Engineer: What surface does this nanobody cover? The target is a GIY-YIG domain-containing protein from Hyphomicrobiales.

Target sequence: MNAWVYILASRPDGALFVGTAEDLVGRVYHHRARVPAGFSLGHAMQRLVWYAAFDRVEAAMAFARDLRRRHRHAKVRIIEAMNPDWDDLYPEVT

Starting nanobody: EVQLVESGGGLVQAGDSLRLSCTASGRTLIKDNVAWFRQAPGKEREFVSVINELLEYTDYADSVRGRFSISADSAKNTVYLQMNSLKPEDTAVYYCAVTPSHRLSGIRDANKYPHWGQGTQVTVSS

Co-folded model of the target and the binder:
Amino acid sequence: MNAWVYILASRPDGALFVGTAEDLVGRVYHHRARVPAGFSLGHAMQRLVWYAAFDRVEAAMAFARDLRRRHRHAKVRIIEAMNPDWDDLYPEVT
Amino acid sequence: EVQLVESGGGLVQAGDSLRLSCTASGRTLIKDNVAWFRQAPGKEREFVSVINELLEYTDYADSVRGRFSISADSAKNTVYLQMNSLKPEDTAVYYCAVTPSHRLSGIRDANKYPHWGQGTQVTVSS
Repeated sequence: MNAWVYILASRPDGALFVGTAEDLVGRVYHHRARVPAGFSLGHAMQRLVWYAAFDRVEAAMAFARDLRRRHRHAKVRIIEAMNPDWDDLYPEVT
Repeated sequence: EVQLVESGGGLVQAGDSLRLSCTASGRTLIKDNVAWFRQAPGKEREFVSVINELLEYTDYADSVRGRFSISADSAKNTVYLQMNSLKPEDTAVYYCAVTPSHRLSGIRDANKYPHWGQGTQVTVSS
């Protein structure tokens, strides 16, 4: 029973999006791929900059809700502890 | 190299409290998943509690939830397990373990932890 919390960024130190998924790779693929009208490949939220696996969906959802409430600098600290250069981590999860 | 030293075990009566400590050297614990496991004679190691201070995440086994509390003191590179309302079934050797990972899956699985302390005995008499 796997679930994930992840953070997308528009660029290093850019805009941040906190999401949850049961299939991290598939969910991030949809963010990166061209999808129905209204979404573009130049879109800001394509860079996977942080993720964590959870044993339970409800634990991931609770963590994501808490993470969304935290100030930006707390999210940045979490990102940079794992990923100091804000690299796109998508290749390493595929 | 990570070295973990547990302390605070002993012999107590049912209903008493104990506080266990796990102090690390060779690694700062703030980014790690730091867990307590216990092993009673003739039984497998059992997950007790885990903390990740950076992520502000804690979890507990159902058998100890509400009675045990895990915390950290970053200045002392130490994780504590406060054990209240102790019962004879809490009798075990308690181990501190660390996995240097941002992952919160499998953190209840002893096989995911490469680093372990020597253990400290807790005995609760009725």

Analyst: It covers a strand, nearby loops and helices. Binder CDR3 runs along target Ala53 to Asp55, while CDR2 rests against target Phe54, Phe63, Arg70, Arg77 and Ile78. Numbering is sequential along each chain, not an antibody scheme. All structures and binding effects here come from computation, not measurement.

Engineer: Each step modifies the best binder so far, the template. What does Arg108Glu do in CDR3?

Analyst: It is predicted to boost binding. Arg108 sits near target Arg56, positive against positive. Glutamate makes no steady contact, so the likely benefit is relief from repulsion. Binder Leu54 also gains packing on target Ala81. This becomes the template.

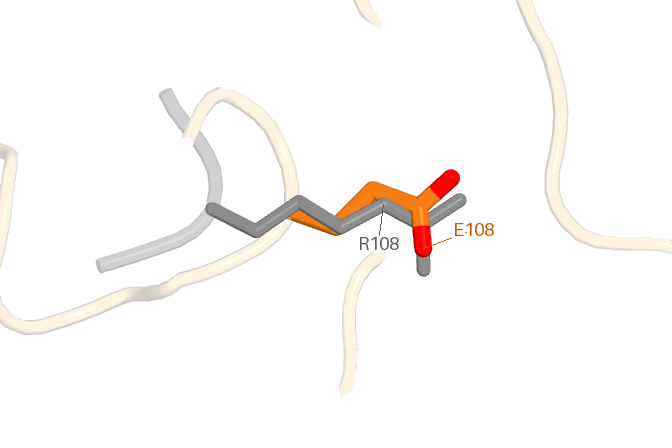
Arg108Glu, with the old side chain gray and the new one orange; target residues, blue in other close-ups, are too distant to appear. The close-ups each come from a single predicted structure, whose polar contacts are dashed; the text follows the consensus of the predictions, so the two can differ.

Engineer: And Gly106Ile + Ile107Ser, next door?

Analyst: The calculation favors the pair, and both are kept. The pose shifts. Gly106 offers a backbone hydrogen bond to target Asp55, whereas Ile106 pairs with the backbones of target Ala53 and Asp55 and packs against Phe54. Ser107 hydrogen-bonds to that aspartate, which isoleucine only grazes. Other contacts rearrange too, and neither substitution can take sole credit.

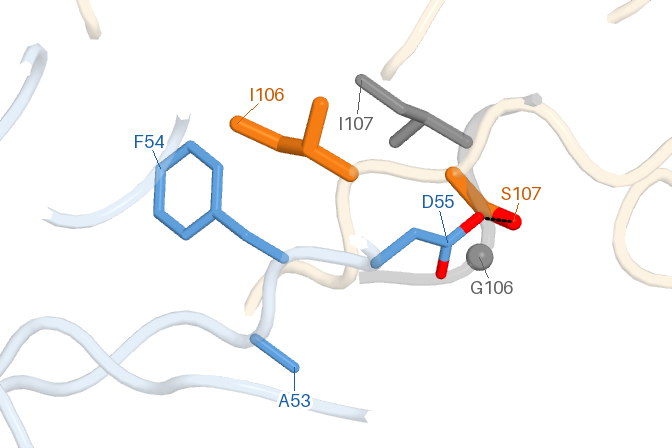
Gly106Ile + Ile107Ser by target Ala53, Phe54 and Asp55, with the old binder laid onto the new pose.

Engineer: What about Glu56Phe + Ser101Asn, in CDR2 and CDR3?

Analyst: Together they are predicted to diminish binding, so the template stands. Glu56's salt bridge to target Arg77 gives way to phenylalanine packing on target Arg70, and binder Ile106 loses its backbone bond to target Asp55. Either residue at 101 merely brushes target Met82. The lost charge pair may matter, but it is not isolated.

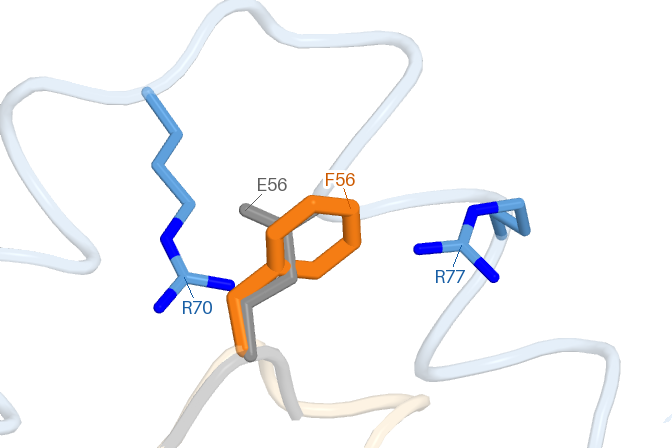
Glu56Phe with target Arg70 and Arg77.

Engineer: How does Tyr57Val fare in CDR2?

Analyst: It is predicted to be severely damaging and is dropped. Tyrosine spans target Phe54 and Phe63, while valine reaches only Phe63, and contacts fall away in both CDR2 and CDR3. This aromatic patch appears to need a large side chain.

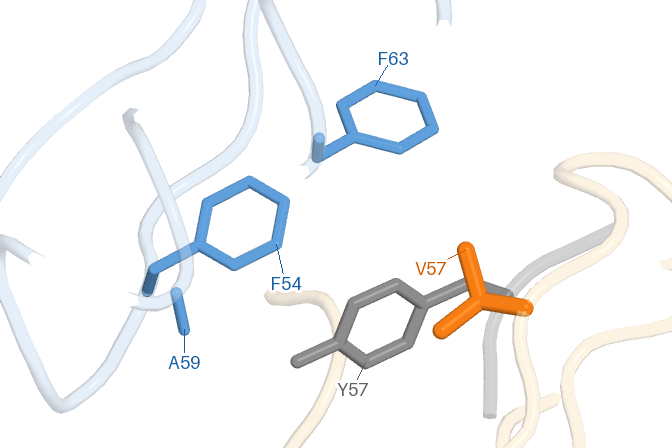
Tyr57Val with target Phe54, Ala59 and Phe63.

Engineer: Back in CDR3, what about Glu108Lys?

Analyst: The calculation disfavors it. In the template's present pose, Glu108 forms a salt bridge with target Arg56. Lysine retains the backbone hydrogen bond to target Asp55 but puts a positive charge beside Arg56, presumably restoring the original repulsion. Glutamate stays.

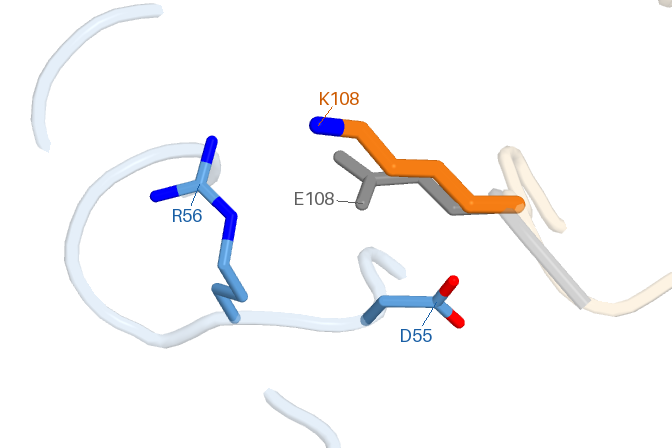
Glu108Lys with target Asp55 and Arg56.

Engineer: And Ser107Asn?

Analyst: It is predicted to be tolerated, without a gain, so serine remains. Asparagine gives up the hydrogen bond to target Asp55 and hardly meets it, which suggests that bond is dispensable.

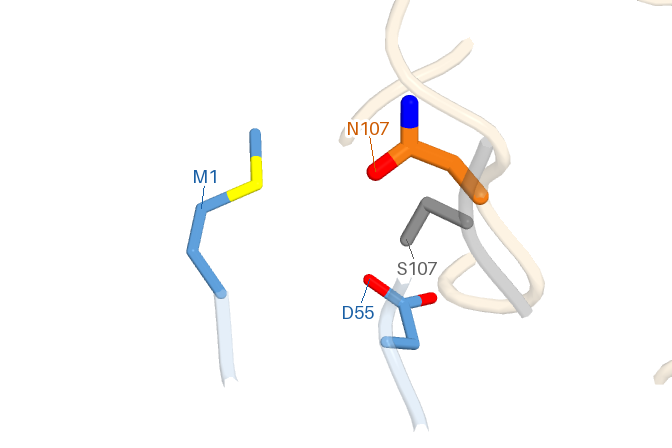
Ser107Asn with target Met1 and Asp55.

Engineer: What about Ser107Pro?

Analyst: Proline is predicted to diminish binding and is not kept. It also loses serine's bond to target Asp55, but so does asparagine. The likelier cause is its constrained backbone disturbing its neighbours: binder Ile106 no longer pairs with target Asp55, and binder Leu104 comes away from target Ala52.

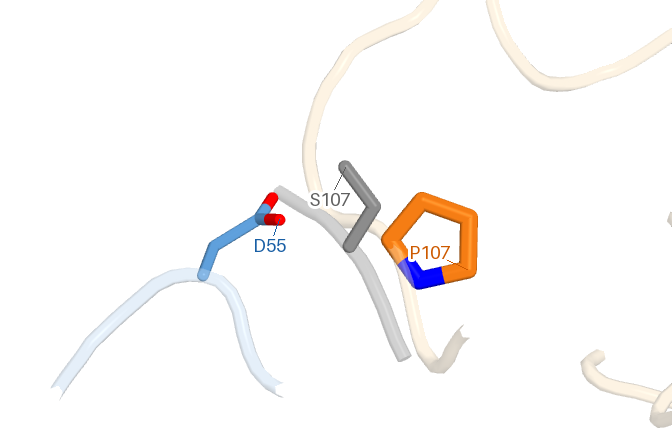
Ser107Pro with target Asp55.

Engineer: What does Leu55Ile do in CDR2?

Analyst: Predicted binding is about unchanged, and leucine stays. Isoleucine preserves packing against target Phe63 and Ile78 and the backbone hydrogen bond to Arg70, but misses Trp50. New backbone bonds from its neighbours to target Arg70 and Arg77 may compensate.

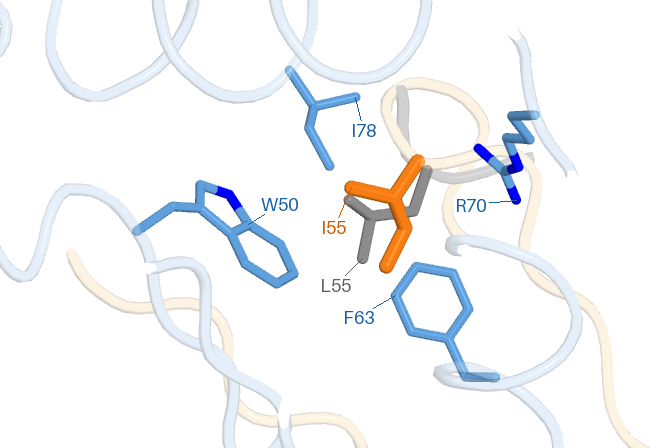
Leu55Ile with target Trp50, Phe63, Arg70 and Ile78.

Engineer: And Leu55His?

Analyst: That substitution is disfavored by the calculation and set aside. Histidine adds a hydrogen bond to target Trp50 and packing on Met82, but leaves Phe63, while binder Lys31 loses its hold on target Ala81. Since leucine and isoleucine both reach Phe63, this hydrophobic patch seems to prefer an aliphatic group to a polar ring.

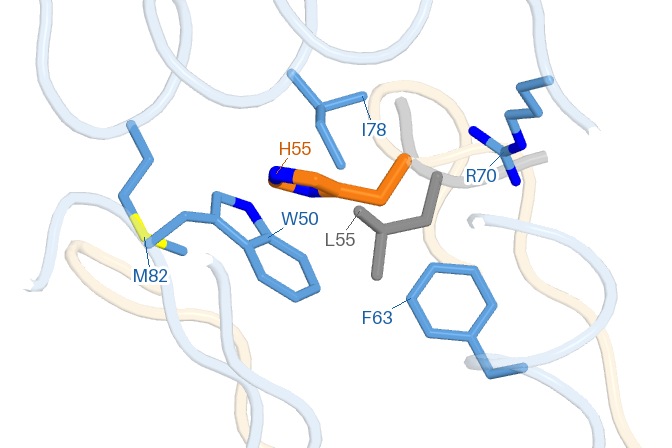
Leu55His with target Trp50, Phe63, Arg70, Ile78 and Met82.

Engineer: How about Asp109Lys in CDR3?

Analyst: The charge reversal is predicted to be tolerated, leaving the template as it is. Aspartate scarcely reaches target Asp55, and lysine lies against it without forming a salt bridge. Charge seems to matter less here than at binder position 108.

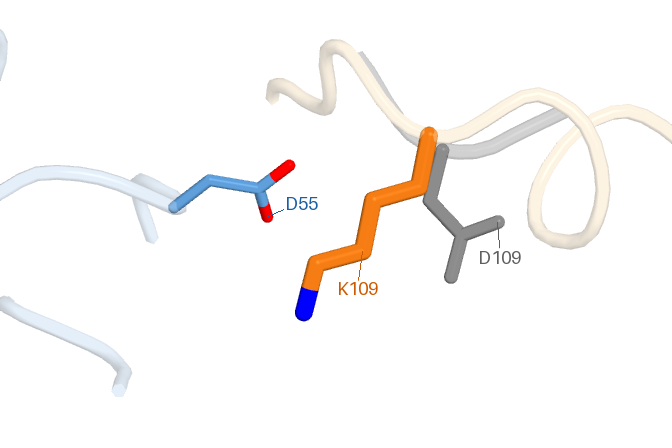
Asp109Lys with target Asp55.

Engineer: What does Ser105Ile do in the same loop?

Analyst: It is predicted to be advantageous and is carried forward. Serine only skims target Ala53, whereas isoleucine packs against target Met1. An underused position gains a hydrophobic partner, which plausibly explains the improvement.

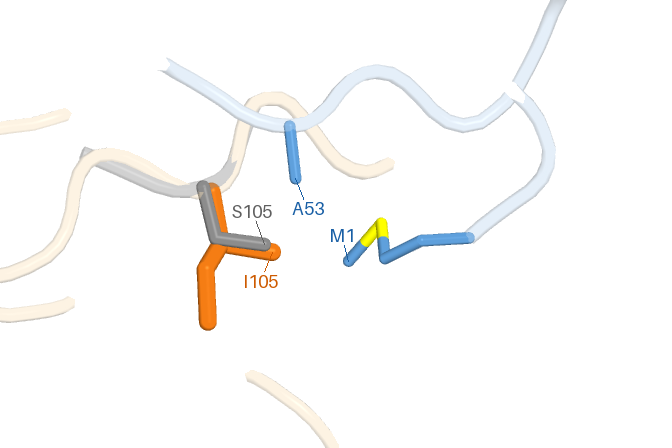
Ser105Ile with target Met1 and Ala53.

Engineer: And Leu104Pro beside it?

Analyst: This step is predicted to boost binding, and proline joins the template. It loses leucine's contact with target Trp50 but retains packing on Ala52 and Met82 and backbone pairing with Ala53. Binder Arg103 trades a hydrogen bond to target Tyr51 for one to the Met82 backbone, and gains packing on target Leu89. Proline may hold the loop in a shape that suits the strand.

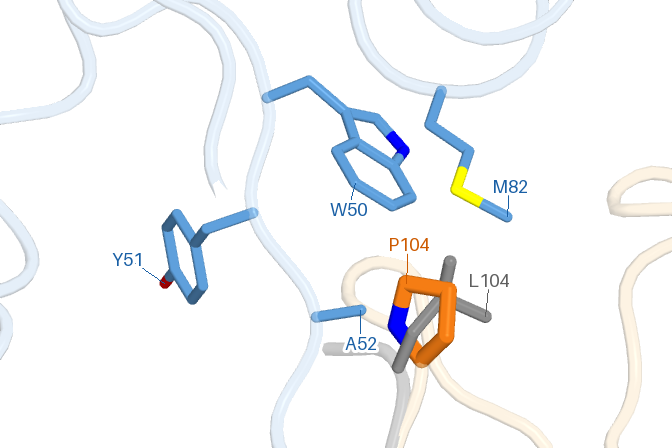
Leu104Pro with target Trp50, Tyr51, Ala52 and Met82.

Engineer: What happens with Ile106Tyr?

Analyst: The calculation strongly disfavors it, so isoleucine stays. Tyrosine keeps the backbone bonds to target Ala53 and Asp55 and the packing on Phe54, with only small changes elsewhere. The contacts do not explain so large a drop.

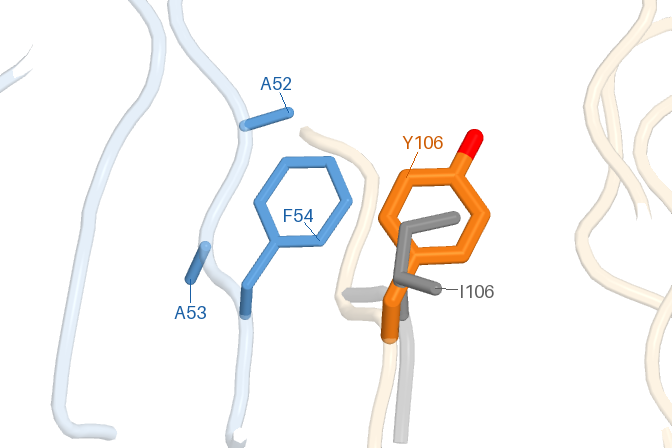
Ile106Tyr with target Ala52, Ala53 and Phe54.

Engineer: And Asn33Thr + Arg103Val, in CDR1 and CDR3?

Analyst: The combination is predicted to be advantageous and becomes the template. Neither residue at 33 has a steady target contact. Valine gives up arginine's salt bridge to target Glu92, its packing on Leu89 and its bond to the Met82 backbone, and sits against Tyr51 and Met82. Binder His102 now packs against that methionine and bonds to its backbone. A compact nonpolar residue may fit better here, though the substitutions' effects cannot be separated.

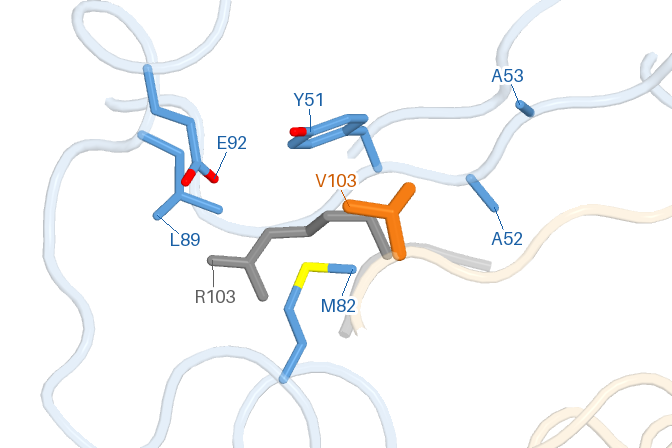
Arg103Val with target Tyr51, Met82, Leu89 and Glu92.

Engineer: What about Leu54Tyr + Asp59Ser in CDR2?

Analyst: They are predicted to leave binding much the same and are not adopted. Like leucine, tyrosine touches target Ala81, and it adds packing on Ile78 and hydrogen bonds to Trp50 and the Ile78 backbone. However, serine forfeits Asp59's salt bridge to target Arg56, and binder Leu55 leaves target Ile78. Gains and losses may cancel.

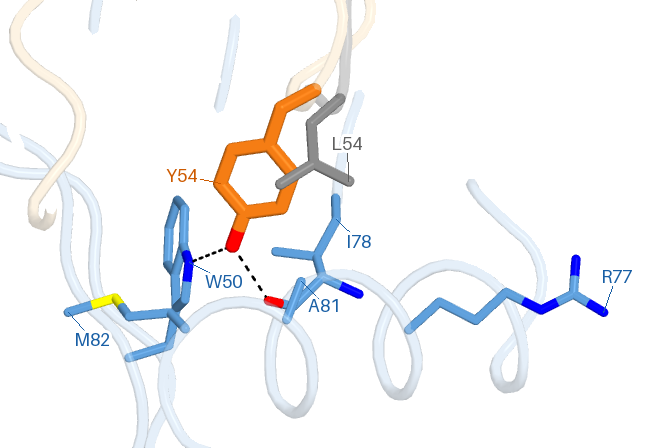
Leu54Tyr with target Trp50, Arg77, Ile78, Ala81 and Met82.

Engineer: How does Ile106Asp + Lys112Tyr fare in CDR3?

Analyst: It is predicted to diminish binding sharply and is discarded. Aspartate loses isoleucine's backbone pairing and its packing on target Phe54, and brings a negative charge near target Asp55. Tyrosine loses Lys112's contact with target Met1. The pose shifts, and binder Tyr57, His102 and Val103 also shed contacts. Repulsion at the strand is a plausible cause, but either substitution could contribute.

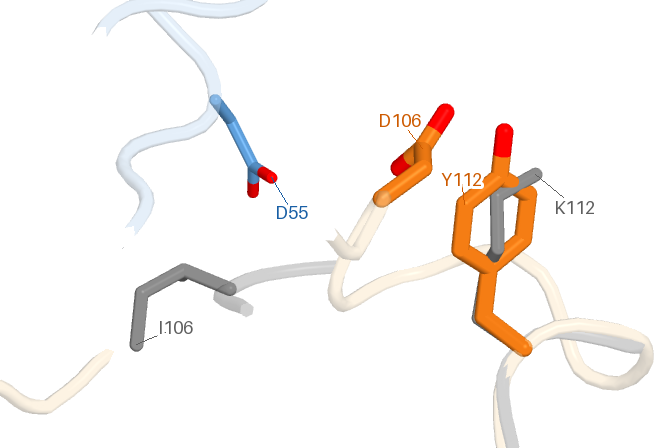
Ile106Asp + Lys112Tyr with target Asp55, the old binder laid onto the new pose.

Engineer: Which design comes out best?

Analyst: The one carrying Asn33Thr + Arg103Val + Leu104Pro + Ser105Ile + Gly106Ile + Ile107Ser + Arg108Glu. It is predicted to bind far better than the start, with a confidently modelled interface.

Its sequence: EVQLVESGGGLVQAGDSLRLSCTASGRTLIKDTVAWFRQAPGKEREFVSVINELLEYTDYADSVRGRFSISADSAKNTVYLQMNSLKPEDTAVYYCAVTPSHVPIISEDANKYPHWGQGTQVTVSS

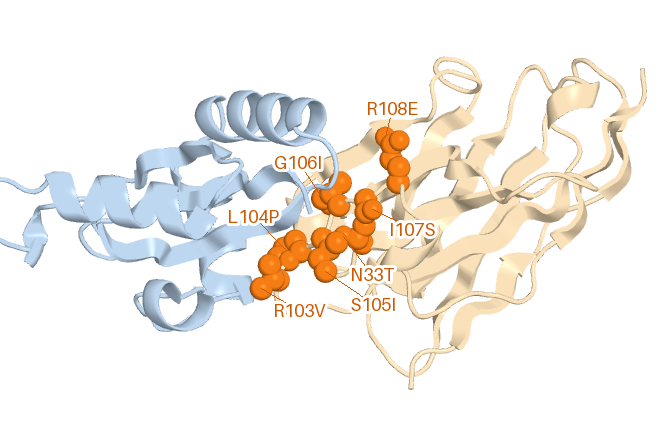
The final complex, target pale blue and binder pale orange, with side chains that differ from the start as orange spheres.

Engineer: So what does this target want from a binder?

Analyst: The predictions favor a CDR3 that pairs its backbone with target Ala53 and Asp55 and presents nonpolar side chains: Val103 and Pro104 toward target Tyr51, Ala52 and Met82, Ile105 toward target Met1, and Ile106 toward target Phe54. They also favor an acid at binder 108, facing target Arg56.

In CDR2, they favor leucine or isoleucine at 55 against target Phe63 and Ile78, a large aromatic at 57 across target Phe54 and Phe63, and possibly glutamate at 56 opposite target Arg77. Binder positions 107 and 109 allow some latitude.

They argue against histidine at binder 55, valine at 57, tyrosine and probably aspartate at 106, proline at 107, and a positive charge at 108.